The target is a transcriptional regulator from Alphaproteobacteria, possibly a single domain of it. The site is a helical face with a neighbouring strand and loops, and the binder is a nanobody. Every structure and binding outcome here is computed, not measured.

Target sequence: MFARLLETITDMQRDVGLADFTANEQQVYAAVVLLSNDTNEPVSIHDIRSHYLVRNIPMPTVYRSFNRLIGAEKITHIGGERSGLYAITA

Starting nanobody: EVQLQASGGGLVQAGGSLRLSCAASGRTSSIFATAWFRQAPGKEREFVTAIYSRGGSTSYTDSVKGRFTISRDNAKNTVYLEMNSLKPEDTAVYYCATTFIHDEYLVKYPEAYAYWGQGTQVTVSS

Backbone model:
Amino acid sequence: MFARLLETITDMQRDVGLADFTANEQQVYAAVVLLSNDTNEPVSIHDIRSHYLVRNIPMPTVYRSFNRLIGAEKITHIGGERSGLYAITA
Amino acid sequence: EVQLQASGGGLVQAGGSLRLSCAASGRTSSIFATAWFRQAPGKEREFVTAIYSRGGSTSYTDSVKGRFTISRDNAKNTVYLEMNSLKPEDTAVYYCATTFIHDEYLVKYPEAYAYWGQGTQVTVSS
Repeated sequence: MFARLLETITDMQRDVGLADFTANEQQVYAAVVLLSNDTNEPVSIHDIRSHYLVRNIPMPTVYRSFNRLIGAEKITHIGGERSGLYAITA
Repeated sequence: EVQLQASGGGLVQAGGSLRLSCAASGRTSSIFATAWFRQAPGKEREFVTAIYSRGGSTSYTDSVKGRFTISRDNAKNTVYLEMNSLKPEDTAVYYCATTFIHDEYLVKYPEAYAYWGQGTQVTVSS
């Protein structure tokens, strides 16, 4: 069971273009997905930081992961310049 | 990713002026803010100033207000720091950094910056 789940997760990571991302980066991305699905609205970095998949990751690592996800266009800033809101990139 | 090249440091007498440059290449269109930090020997890296990519808004730490001016030349993808009325306590290695994170309260924290230039030494003699 567990070994087959790890295989499936690895294949899915490749399929969604996350194969080159660290586990921490993938956890940050997953938090954005889950929060977006729950509210049907863009999500703030504050809400992402507090999500259970992310809250135990050191703060510097969370910010580095977020920067990389933005730069790779996996997540996108939404709204006006001062908005701290993000969504999954279409 | 972004590559940053910091330059313009040197030795200057108190009361003098220097201009630092931070040239950016790579994925520069995603930059939200560019900041200067400085680190004196035995001290932690501290925020000096930042400029936002849109609107040209700026933020300064209190100790440099009125003496330092940050500016941007979009055509050259370069951010400048004009340092006037320099004091010995301004002596430090100066680093430029960029972040893609759109959160104004984080702009003062080094942890929010993913891309850093090599430092340039500024030494102010009395």

Residues are numbered sequentially along each chain, not by an antibody scheme. The starting design is the first lead, and each mutant is built from the current lead and compared with it.

The binder's CDR3 residue Ala114 rests against the target's Asn67. Is Ala114Arg predicted to bind more strongly, more weakly or the same? Far more weakly. The mutant finds no reliable pose, probably because a long, charged side chain does not fit where a methyl group sat.

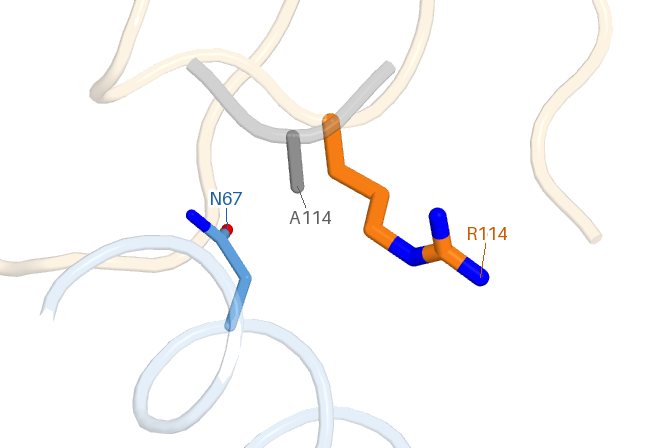
Ala114Arg beside the target's Asn67, with the old side chain gray, the new one orange and target residues blue. Throughout, dashed lines are the polar contacts of just the one model drawn; only those that persist from model to model count as bonds in the text.

The binder's Ser57 (CDR2) grazes the target's Arg82, and its Asp103 (CDR3) grazes the target's Ile45. Would Ser57Asp with Asp103Thr bind better or worse than the current lead? Far worse, by prediction, with no dependable pose. Such faint contacts do not explain this, and either mutation could be responsible.

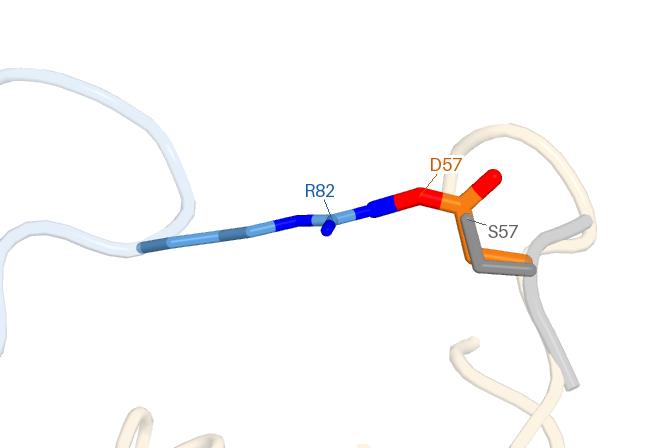
Ser57Asp with the target's Arg82.

In CDR3, Phe100 lies against the target's Asn67, Ile70 and Gly71, its backbone hydrogen-bonded to Asn67, while Leu106 meets the target's Tyr63. What would you anticipate from Phe100Tyr with Leu106Ile? Essentially no change in predicted binding. These conservative replacements keep the same contacts, and the lead stands.

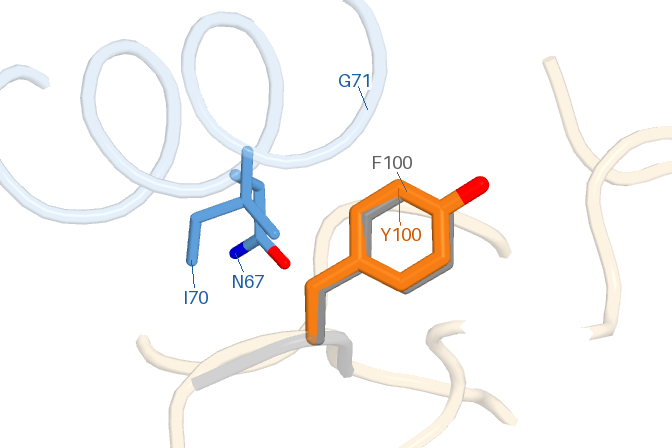
Phe100Tyr with the target's Asn67, Ile70 and Gly71.

Also in CDR3, Tyr109 has no lasting target contact, and Glu111 touches the target's Pro60. Does Tyr109Leu with Glu111Asp leave predicted binding intact? Yes, and it improves it, so both mutations enter the lead. Leu109 stays off the target, while Asp111 meets Tyr63 as well as Pro60. The shorter acid may sit more snugly, or Leu109 may help shape the loop.

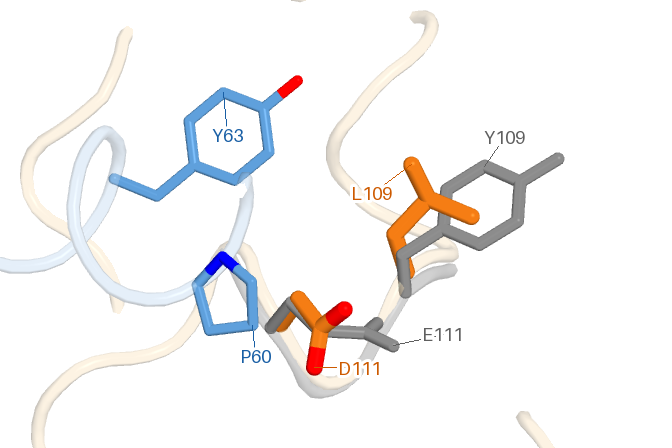
Glu111Asp and Tyr109Leu with the target's Pro60 and Tyr63.

Phe100Leu replaces the ring against the target's Asn67, Ile70 and Gly71, and Asp111Glu restores the longer acid beside Pro60 and Tyr63. Is the pair stronger, weaker or unchanged in predicted binding? Unchanged, and the lead stands. Leu100 loses Gly71, while Glu111 keeps both partners, which weakens the case that acid length drove the previous gain.

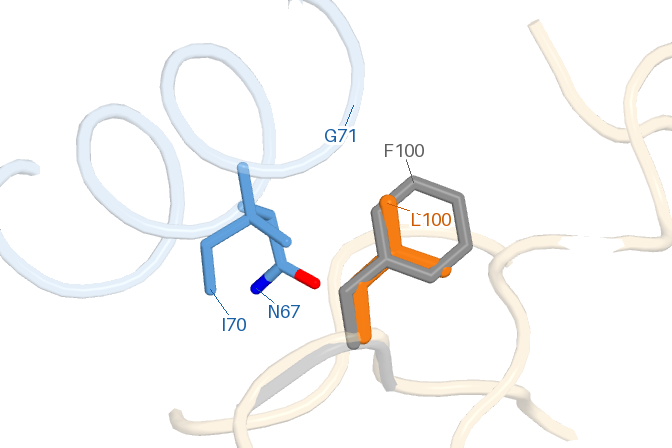
Phe100Leu with the target's Asn67, Ile70 and Gly71.

The binder's Ser30 (CDR1) makes no steady contact, and Ala112 (CDR3) hydrogen-bonds through its backbone to the target's Asn67. Is Ser30Leu with Ala112Leu predicted to bind better or worse? Better, and both are carried forward. Leu30 brushes the target's Ile70 and Gly71, and Leu112 keeps the backbone bond. The binder's Arg27 pairs with Glu73 and its Ser53 meets Glu81, though its Phe32 and Tyr52 lose contacts. Added hydrophobic surface may help, but neither leucine can be credited alone.

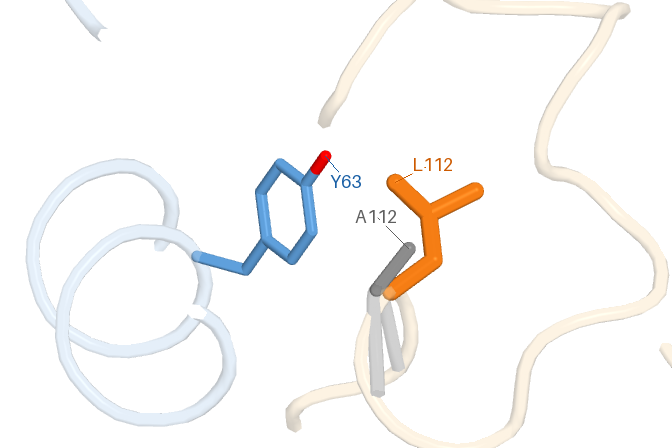
Ala112Leu with the target's Tyr63.

The binder's Asp111 now touches the target's Pro60, and Leu112 holds the backbone bond to Asn67. What would you expect from Asp111Lys with Leu112Val? A predicted decline, although both new residues touch Tyr63 and the old contacts at these positions survive. A positive charge near the target's Arg64 may be unwelcome, or the branched valine may strain the loop.

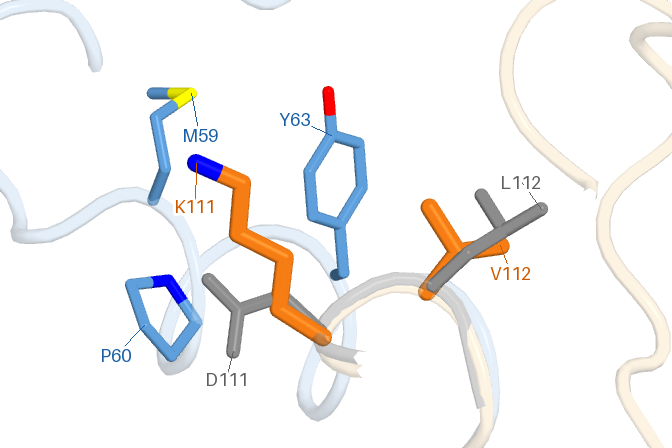
Asp111Lys and Leu112Val with the target's Met59, Pro60 and Tyr63.

The binder's Ser53, in CDR2, rests on the target's Glu81. Does Ser53Asn leave binding intact? No, it is predicted to impair it. Asn53 only skims Glu81, which the binder's Phe32 now touches, suggesting that the larger side chain displaces the loop.

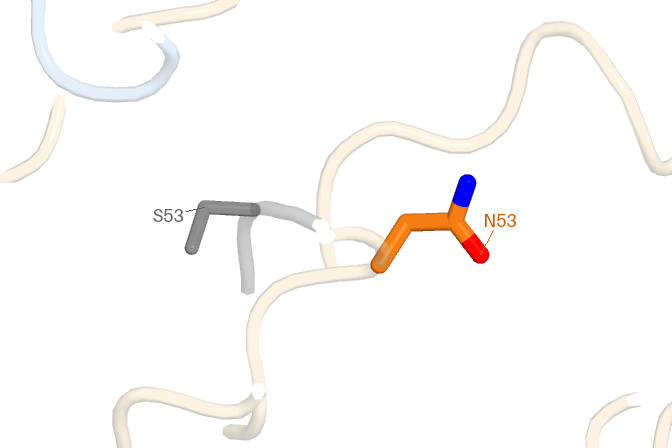
Ser53Asn, with the old binder laid onto the new pose and no target residue close enough to draw.

In the current lead, Phe100 covers the target's Ile70 and Gly71 and bonds through its backbone to Asn67. Is Phe100Leu alone predicted to be stronger, weaker or no different? Weaker. The bond and the Ile70 contact remain, but leucine misses Gly71. A flat ring probably covers the glycine better, though the earlier neutral pair suggests that the cost depends on context.

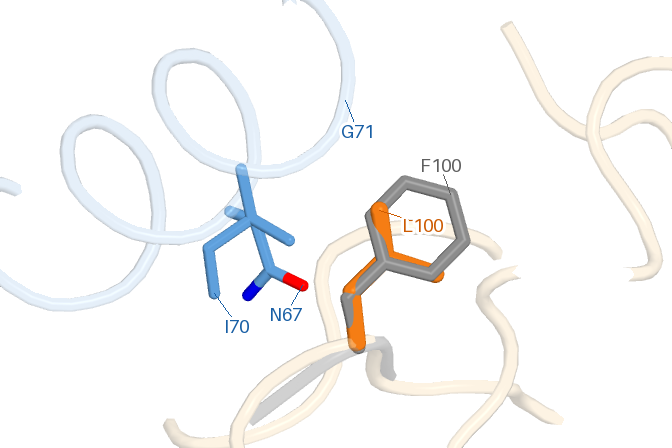
Phe100Leu with the target's Asn67, Ile70 and Gly71.

Would Phe100Trp, enlarging that same ring over Ile70 and Gly71, bind better or worse than the current lead? Far worse, in the prediction. Tryptophan keeps these contacts and also presses on Asn67, but the binder's Ser53 leaves Glu81 and its Arg54 loses a backbone bond there. The double ring may be too bulky to let the binder settle.

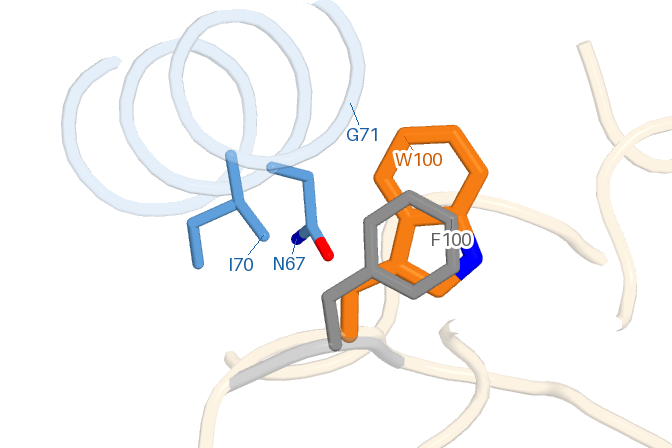
Phe100Trp with the target's Asn67, Ile70 and Gly71.

The binder's Leu30 brushes the target's Ile70 and Gly71, and Glu104 (CDR3) forms a salt bridge with the target's Arg82. What would you anticipate from Leu30Ile with Glu104Asp? A decline in predicted binding. Ile30 rests on Ile70, and Asp104 keeps the bridge while lying against Arg82, so the contacts offer no clear explanation.

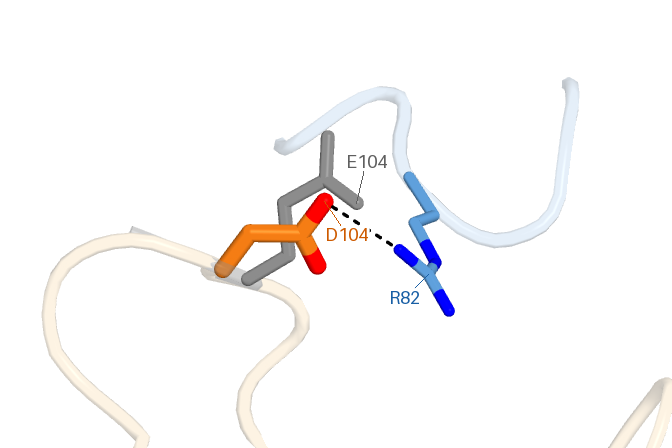
Glu104Asp with the target's Arg82.

Thr99, in CDR3, hydrogen-bonds to the target's Asn67. Is predicted binding preserved with Thr99Phe? Yes, and it improves, making this the current lead. Phe99 lies against Asn67, and the binder's Ile101 gains a backbone bond to that residue, plausibly replacing the lost one. The binder's Glu1 and Leu30 reach Ala72 and Glu73 respectively, while some contacts with Gly71 and Glu81 lapse. The ring seems to reseat the binder favorably.

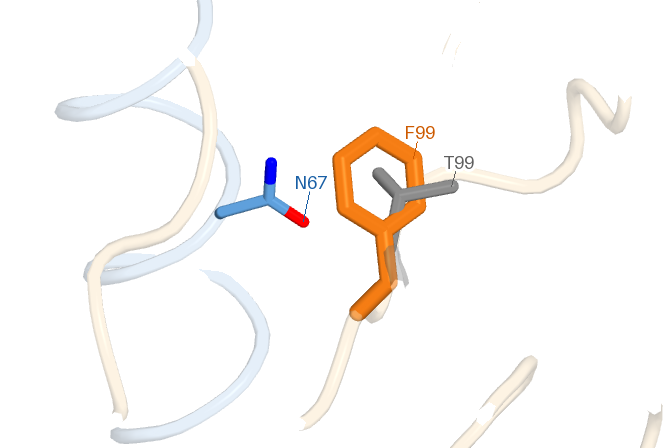
Thr99Phe with the target's Asn67.

In CDR3, His102 lies against the target's His77 and hydrogen-bonds to Glu81 and, through its backbone, to Tyr86, while Tyr113 grazes Arg64. Is His102Thr with Tyr113Phe predicted to be stronger, weaker or unchanged? Far weaker, with no reliable pose. Threonine may be too short to span histidine's partners, though the missing hydroxyl at 113 could also matter.

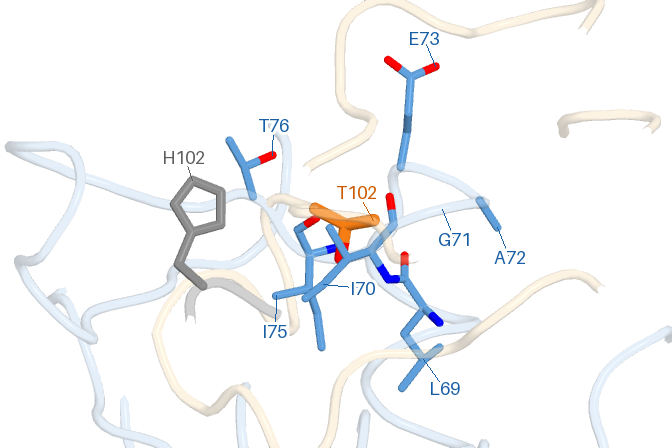
His102Thr laid onto the earlier design's pose, with target residues including Ile70, Gly71, Ala72 and Glu73.

The binder's Phe100 still covers Ile70 and Gly71, and Leu112 now rests on the target's Pro60 and Tyr63. Would Phe100Leu with Leu112Glu bind better or worse? Neither; the prediction is about the same, and the lead stands. Leu100 again misses Gly71, but the binder's Glu1 and Leu30 reach it, perhaps compensating. Glu112 keeps leucine's contacts, including the backbone bond to Asn67.

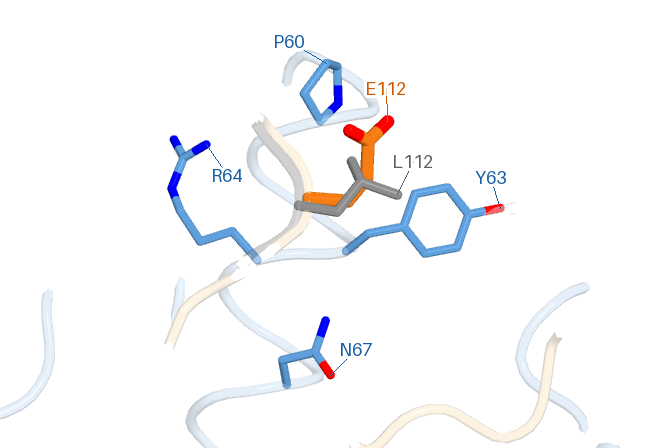
Leu112Glu with the target's Pro60, Tyr63, Arg64 and Asn67.

The binder's Arg54 (CDR2) forms a salt bridge with the target's Glu81, and His102 links His77, Glu81 and Tyr86. What would you expect from Arg54Ser with His102Gln? Essentially no predicted change, so neither is kept. Ser54 hydrogen-bonds to Glu81, while Gln102 bonds to His77 and the backbone of Arg82 and keeps the Tyr86 link. One polar network apparently substitutes for another.

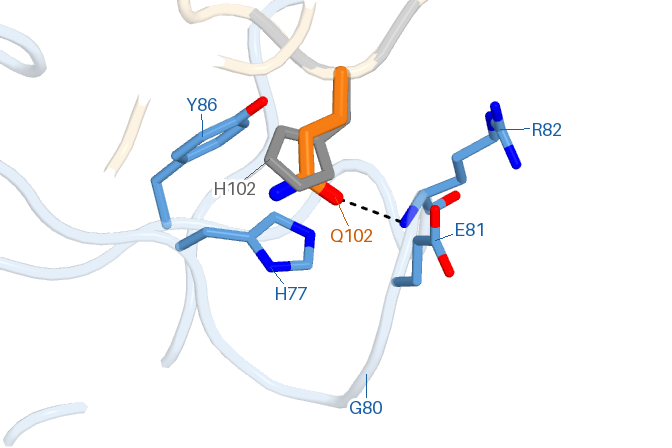
His102Gln with the target's His77, Gly80, Glu81, Arg82 and Tyr86.

The binder's Leu30 now lies against the target's Glu73. Does Leu30Tyr leave predicted binding intact? Yes, essentially untouched, and the lead stands. Tyr30 makes the same contact, suggesting that this spot has room for a ring but gains little from one.

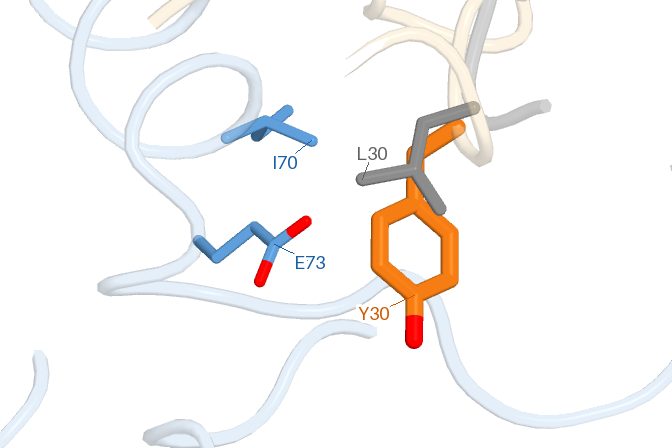
Leu30Tyr with the target's Ile70 and Glu73.

The best design overall carries Ser30Leu, Thr99Phe, Tyr109Leu, Glu111Asp and Ala112Leu. It has a confidently modelled interface and is predicted to bind far better than the start.

Final nanobody: EVQLQASGGGLVQAGGSLRLSCAASGRTSLIFATAWFRQAPGKEREFVTAIYSRGGSTSYTDSVKGRFTISRDNAKNTVYLEMNSLKPEDTAVYYCATFFIHDEYLVKLPDLYAYWGQGTQVTVSS

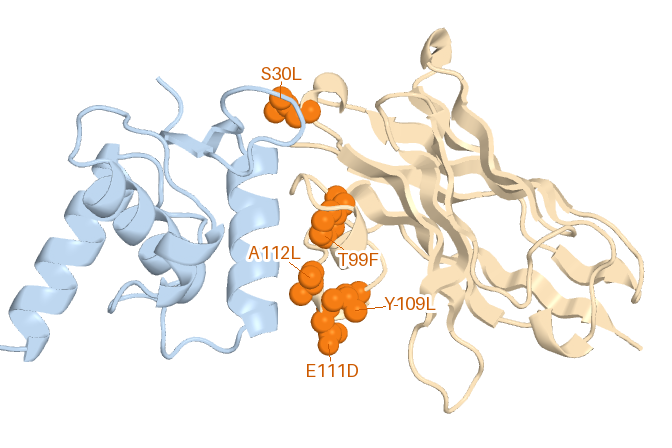
The final complex, with the target pale blue, the binder pale orange and side chains that differ from the start as orange spheres.

The predictions favor a CDR3 wrapped around the target's Asn67, with backbone hydrogen bonds from binder positions 100, 101 and 112 and phenylalanine at 99 lying against it. Position 100 suits a single aromatic ring over the target's Ile70 and Gly71. Binder residues Ile101, Leu106 and Leu112 cover the target's Tyr63, although 112 also accepts glutamate in one combination. Position 102 appears to need a polar side chain with reach, histidine or glutamine, toward the target's His77. The favored designs also keep an acid at 111, serine at 53, alanine at 114, leucine or tyrosine at 30, and Arg27 paired with the target's Glu73.

The predictions argue against arginine at 114, tryptophan at 100, asparagine at 53 and, on its own, leucine at 100. They also disfavor Ser57Asp with Asp103Thr, Asp111Lys with Leu112Val, Leu30Ile with Glu104Asp, and His102Thr with Tyr113Phe, though only as pairs.